# A nanobody against a DUF2187 protein

The target is a DUF2187 domain-containing protein from Secundilactobacillus.

Target sequence: MNIGDEVSFKLDGESFTGFIDKAYQNSYMVTFKADNPEIVDKYHDRVVINNKKLTLIKAAPQPEVDPEADDSSEDEEK

Starting nanobody, numbered sequentially along the chain: QVQLVESGGGLVQAGGSLRLSCAASGLTDDYYTMAWFRRAPGKEREFVAAIDWNGDDTYYADSVKGRFTISRDHAKNTVSLQMNSLRPEDTAVYYCAAGAYLAYESFPDASNYDYWGQGTRVTVSA

All structures and effects on binding are computed rather than measured, and reflect how a structure prediction model judges the interface.

## CDR3 and its neighboring loops

Round 1 makes the substitution D114→G in the nanobody's CDR3, and the variant is predicted to bind worse than the starting design, which remains the template. D114 hydrogen-bonds to target Y24. Glycine has no side chain to accept that bond and also loosens the backbone, either of which may explain why the model cannot place the variant reliably.

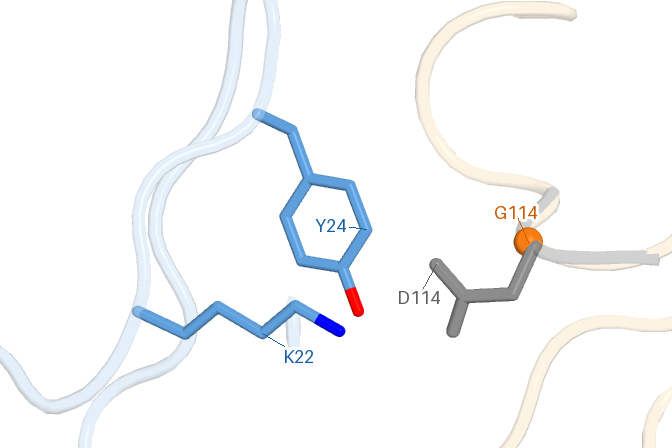
D114→G laid onto the template's pose near target K22 and Y24, with the old side chain gray, the new residue orange and target residues blue. In every panel, a dashed line is a polar contact in that particular model; only those that persist from model to model count as bonds in the text.

In round 2, D109→Q in CDR3 makes predicted affinity fall sharply. D109 only grazes target N26 and N50, yet the glutamine variant has no dependable binding position. Such light contacts do not explain the loss; the short, charged side chain may help shape the loop.

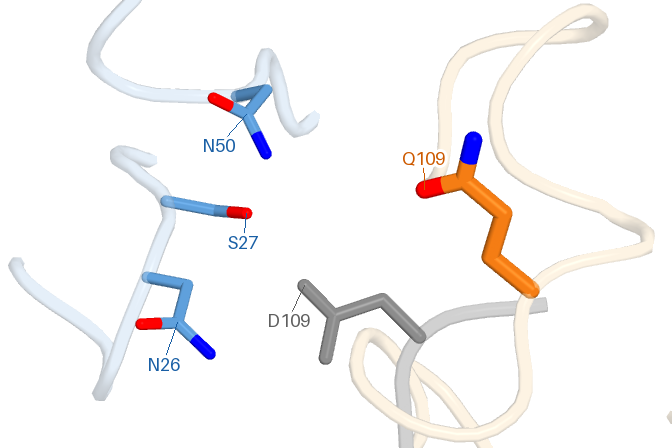
D109→Q beside target N26, S27 and N50.

Round 3 pairs Y31→R in CDR1 with S106→D in CDR3 and is predicted to diminish binding. In the template, Y31 rests against target H44 and hydrogen-bonds to it, while S106 bonds to the backbone of target V48. The variant's placement is uncertain. Aspartate cannot donate a hydrogen bond as serine can, but either substitution could be responsible.

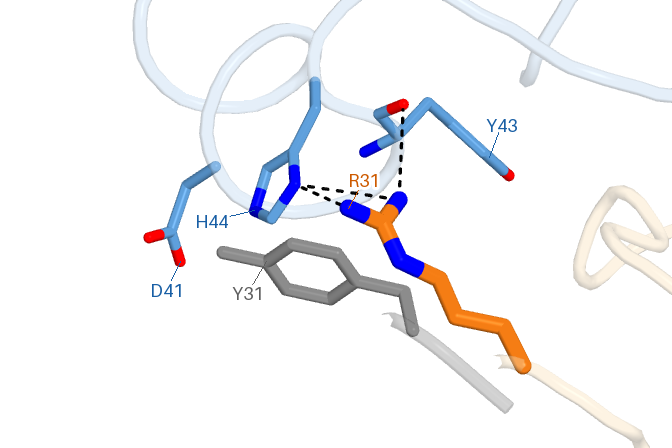
Y31→R with target D41, Y43 and H44.

With Y101→V and A103→I, both in CDR3, the round 4 design is far less likely to bind, by the model. Both original residues form backbone hydrogen bonds with V48, in a target strand, and Y101 also lies against target R46. No convincing complex emerges, perhaps because branched side chains crowd this close pairing of backbones.

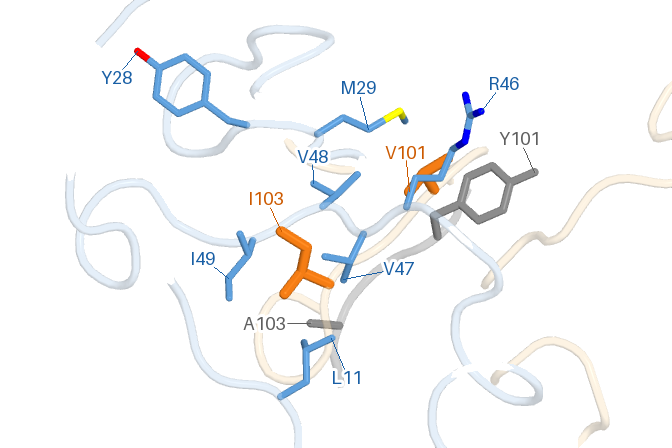
Y101→V and A103→I laid onto the template's pose, near target R46, V47, V48 and I49.

Round 5 combines W53→P in CDR2 with S111→Y in CDR3, and predicted affinity falls. W53 brushes target D41 and K42, and S111 sits against target Q25. Proline may distort CDR2, or tyrosine may be too bulky for serine's place, but the variant is modelled too uncertainly to tell.

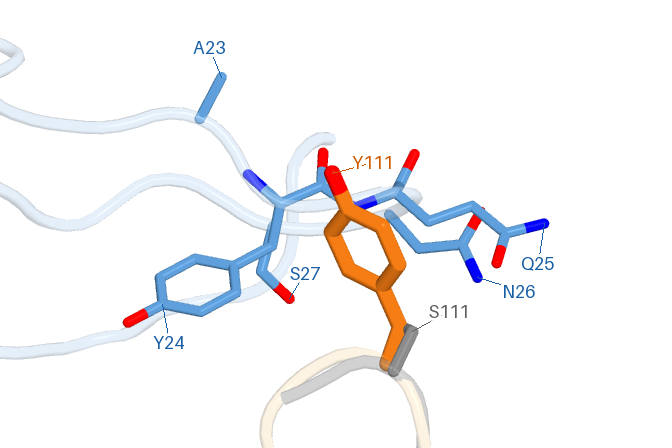
S111→Y laid onto the template's pose beside target Y24, Q25 and N26.

D114→I, in round 6, is predicted to diminish binding greatly. Isoleucine cannot keep the hydrogen bond to target Y24, and the nanobody finds no settled position. Since both glycine and a hydrophobic residue lose ground here, the carboxylate itself probably matters.

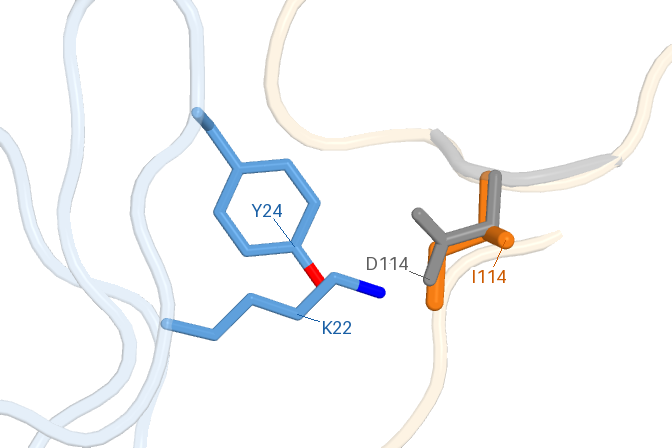
D114→I laid onto the template's pose near target K22 and Y24.

Round 7 introduces A103→M and D109→M in CDR3, giving a design predicted to bind far worse. A103 pairs with the backbone of target V48, while D109 lies lightly against target N26 and N50. The new contacts cannot be trusted. Methionine may crowd the strand, although round 2 suggests that losing D109 could be enough.

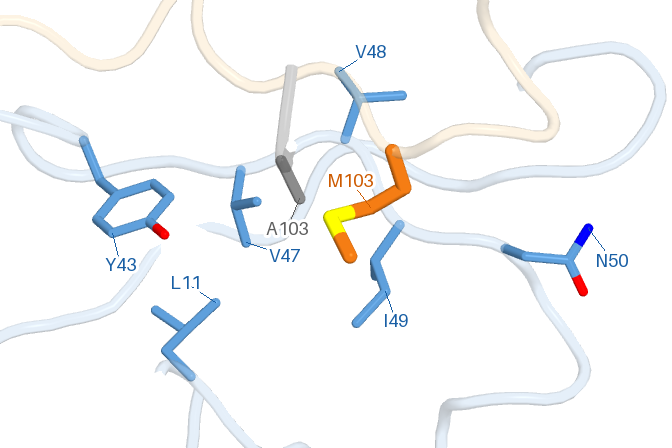
A103→M among target L11, Y43, V48 and I49.

Predicted affinity also drops steeply in round 8, with L102→I and D109→T in CDR3. L102 makes hydrophobic contact with target V48, and the variant has no well-defined fit. Isoleucine branches nearer the backbone and might meet that valine less well, but the loss of D109 again clouds the comparison.

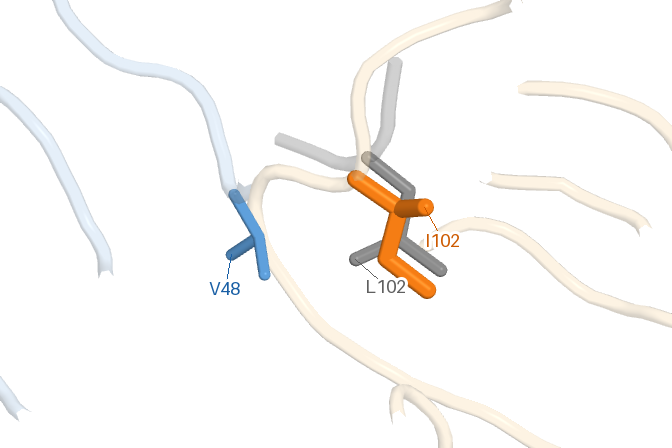
L102→I next to target V48.

## Around the target's Y43 and the V48 strand

Round 9 makes Y101→N in CDR3, which is predicted to boost binding. Asparagine keeps tyrosine's contact with target R46 and its backbone pairing with target V48, and adds a hydrogen bond to the backbone of target Y43. The aromatic ring thus appears dispensable, and a compact amide seems better placed to meet the target's main chain. This design becomes the template.

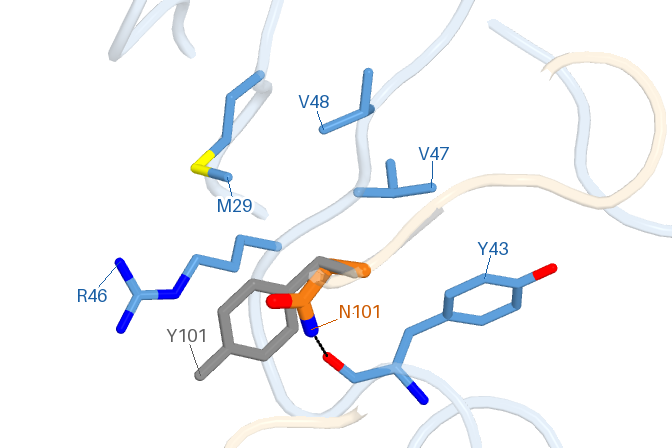
Y101→N with target Y43, R46 and V48.

In round 10, the CDR3 substitutions A100→S and N101→V leave the nanobody much less likely to bind, by the model. A100 only skims target M29 and V48, whereas N101 supplies the new bond to target Y43, which a valine side chain cannot make. As with valine in round 4, no reliable complex forms, though neither round isolates it.

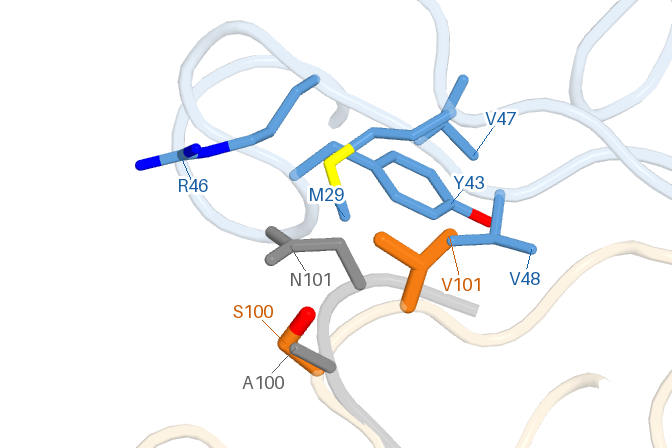
A100→S and N101→V laid onto the template's pose near target M29, Y43 and V48.

Round 11 tries D57→E in CDR2 with N112→A in CDR3, and the result is predicted to bind worse. D57 forms a salt bridge with target K42, but the longer glutamate holds no lasting contact, suggesting that reach matters as well as charge. N112 hydrogen-bonds to target S27 and leans on V48, whereas alanine only grazes target Y24 and V48. Nanobody S111 also loses its contact with target Q25.

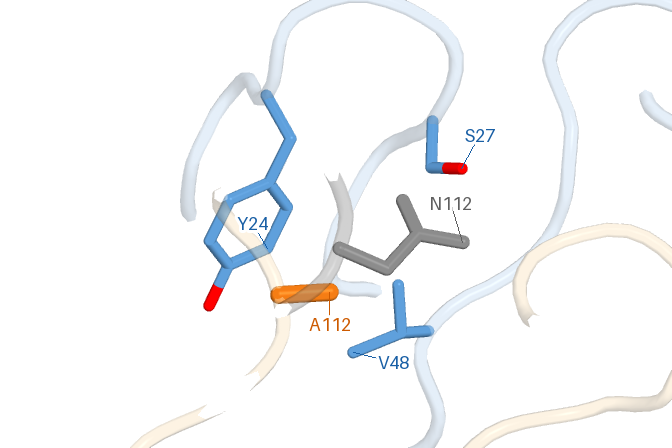
N112→A beside target Y24, S27 and V48.

Y31→P in CDR1 and N101→L in CDR3 bring a large fall in predicted affinity in round 12. In this template Y31 lies against target Y43 and H44. Proline offers less surface and constrains the backbone, while leucine resembles asparagine in size but lacks its hydrogen-bonding amide. Either could account for the model's failure to settle on a complex.

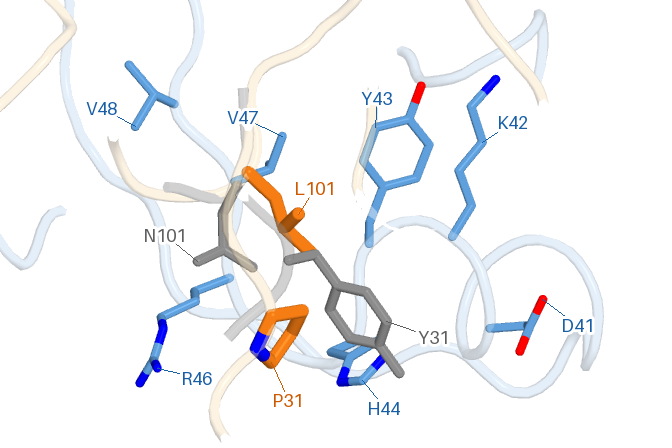
Y31→P and N101→L with target Y43, H44, R46 and V48.

Round 13, with S106→Y and N112→T in CDR3, is predicted to diminish binding severely. The original residues hydrogen-bond to the target's V48 backbone and to its S27, respectively, and the variant's position is unresolved. Tyrosine may be too large beside the strand, and threonine too short to reach target S27.

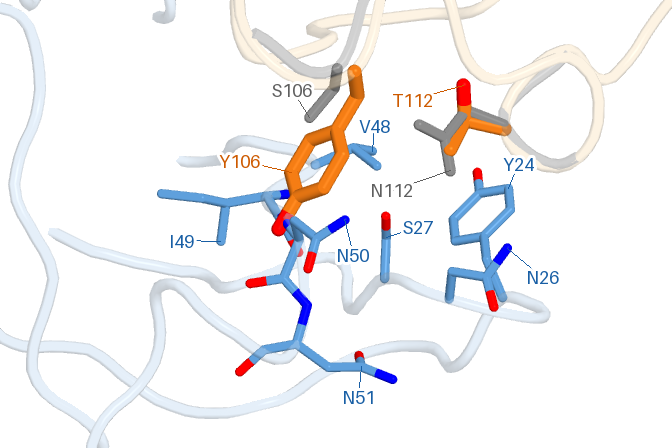
S106→Y and N112→T laid onto the template's pose near target S27, V48, I49 and N50.

Round 14 joins Y31→L in CDR1 to N54→Y in CDR2, and predicted affinity is essentially unchanged. Leucine preserves the contacts with target Y43 and H44, so an aromatic ring may be unnecessary there. N54 scarcely reaches target D41, whereas tyrosine hydrogen-bonds to its backbone. The added bond brings the pair no net gain, and neither substitution is kept.

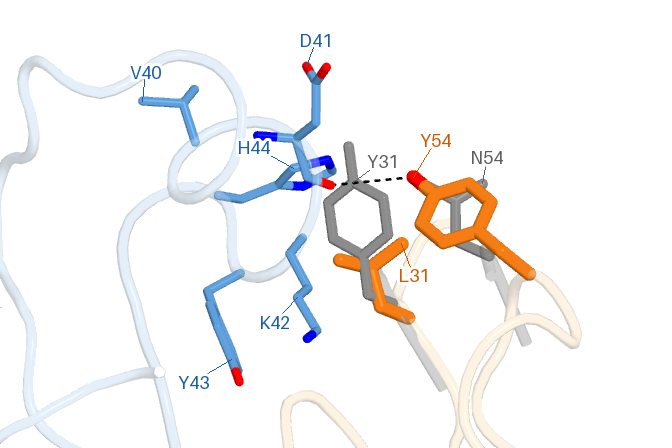
Y31→L and N54→Y beside target D41, Y43 and H44.

The round 15 design, carrying N101→D and L102→T in CDR3, is predicted to bind far worse. It has no trustworthy placement, but chemistry suggests causes. Aspartate has asparagine's shape without its hydrogen-bond donor, which the backbone of target Y43 may require. Threonine offers target V48 less hydrophobic surface than leucine does.

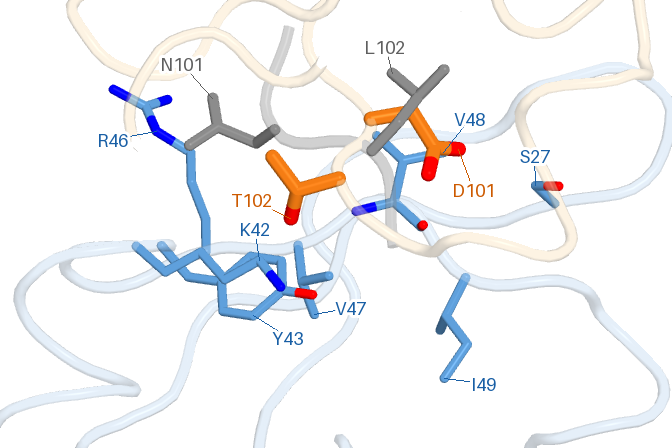
N101→D and L102→T laid onto the template's pose near target Y43, R46 and V48.

## The target's D41 helix and the stretch from V48 onward

In round 16, N54→D in CDR2 lowers predicted affinity. The faint contact with target D41 gives way to no persistent contact at all. Repulsion between the two carboxylates is a plausible cause, consistent with the apparent tolerance of uncharged tyrosine in round 14.

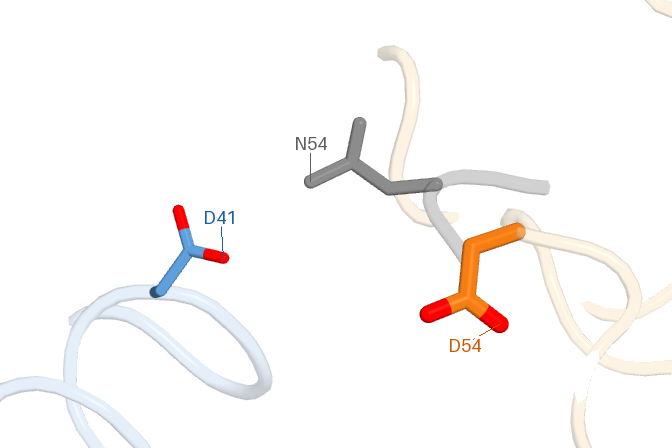
N54→D near target D41.

Round 17 makes A100→E and S106→T in CDR3, and predicted affinity rises. Glutamate, like alanine, only skims target M29 and V48. Threonine exchanges serine's hydrogen bond to the target V48 backbone for close contact with target I49 and N50. Its extra methyl group may fill a space unsuited to aspartate or tyrosine, but neither substitution is tested alone. Both enter the template.

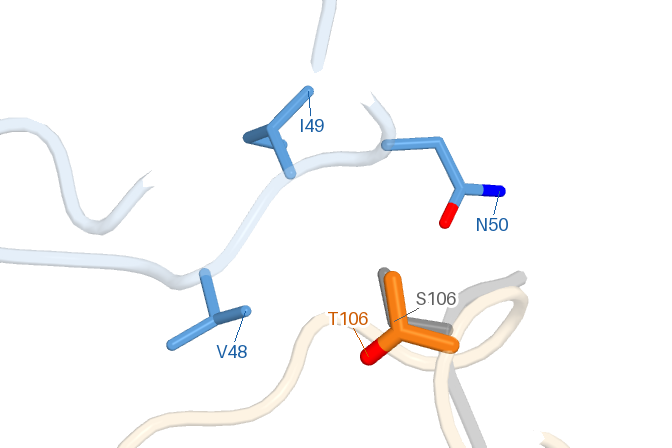
S106→T with target V48, I49 and N50.

With L102→G and S111→N in CDR3, round 18 yields a design far less likely to bind, by the model. Glycine removes the side chain that meets target V48, and asparagine enlarges the one against target Q25. No clear binding arrangement remains. Every replacement of L102 accompanies a large loss, which suggests that leucine matters, although each comes with a second substitution.

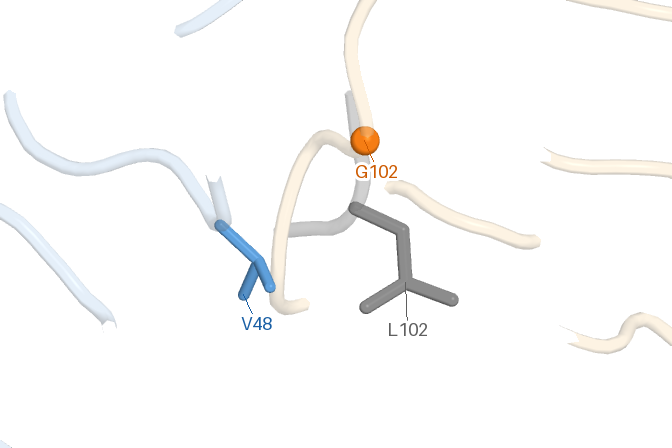
L102→G next to target V48.

Round 19 combines D52→R in CDR2 with E105→D in CDR3 and is predicted to boost binding greatly. D52 hardly reaches target K42, whereas arginine lies along target K42 and Y43 and hydrogen-bonds to Y43. This puts two positive charges close together, a cost the new contacts may offset. E105 only brushes target N50 and K53, but the shorter aspartate settles against K53 in a salt bridge. Nanobody T106 also gains contact with target V48. Both substitutions are kept, and their contributions cannot be separated.

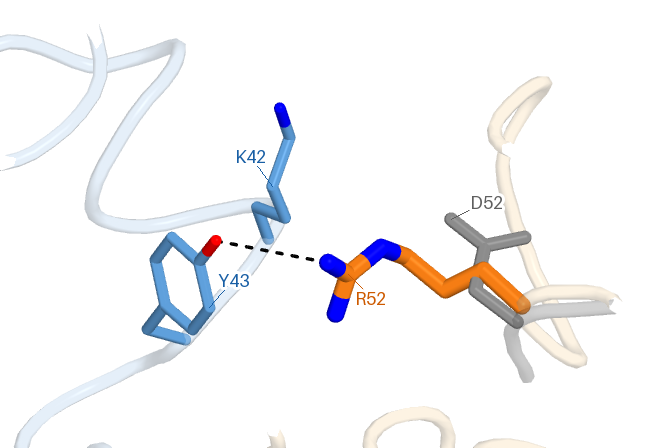
D52→R beside target K42 and Y43.

## The interface as a whole

The best design carries D52→R, A100→E, Y101→N, E105→D and S106→T. It is predicted to bind far better than the starting nanobody, and its interface is modelled with confidence.

Final sequence: QVQLVESGGGLVQAGGSLRLSCAASGLTDDYYTMAWFRRAPGKEREFVAAIRWNGDDTYYADSVKGRFTISRDHAKNTVSLQMNSLRPEDTAVYYCAAGENLAYDTFPDASNYDYWGQGTRVTVSA

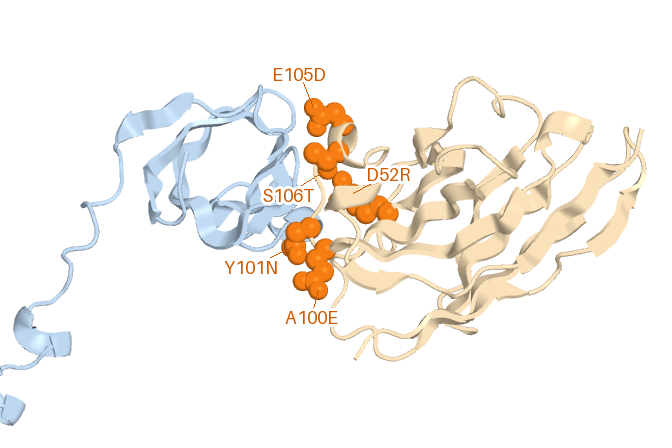
The final complex, with the target pale blue, the nanobody pale orange and the side chains that differ from the start as orange spheres.

The predictions favor a CDR3 that pairs its backbone with target V48 through positions 101 and 103. Asparagine at 101, the only gain shown by a lone substitution, bonds to the backbone of target Y43 and R46 in the final complex. Paired substitutions suggest keeping leucine at 102 against target V48, a small alanine at 103, and threonine at 106 against target V48, I49 and N50.

Around this core, the model favors short polar side chains. Nanobody D105 pairs with target K53, D109 bonds to target N26, S111 meets target Q25, and N112 bonds to target S27. D114 bonds to target Y24 and forms a salt bridge with target K22. At the target's helix, the favored nanobody offers tyrosine or perhaps leucine at 31, arginine at 52 to reach target Y43, and aspartate at 57 to pair with target K42.

The predictions argue most directly against replacing nanobody D109 or D114, or placing aspartate at 54. With less certainty, they also disfavor valine, leucine or aspartate at 101, the loss of L102, bulky residues at 103, 106 or 111, and proline at 31 or 53.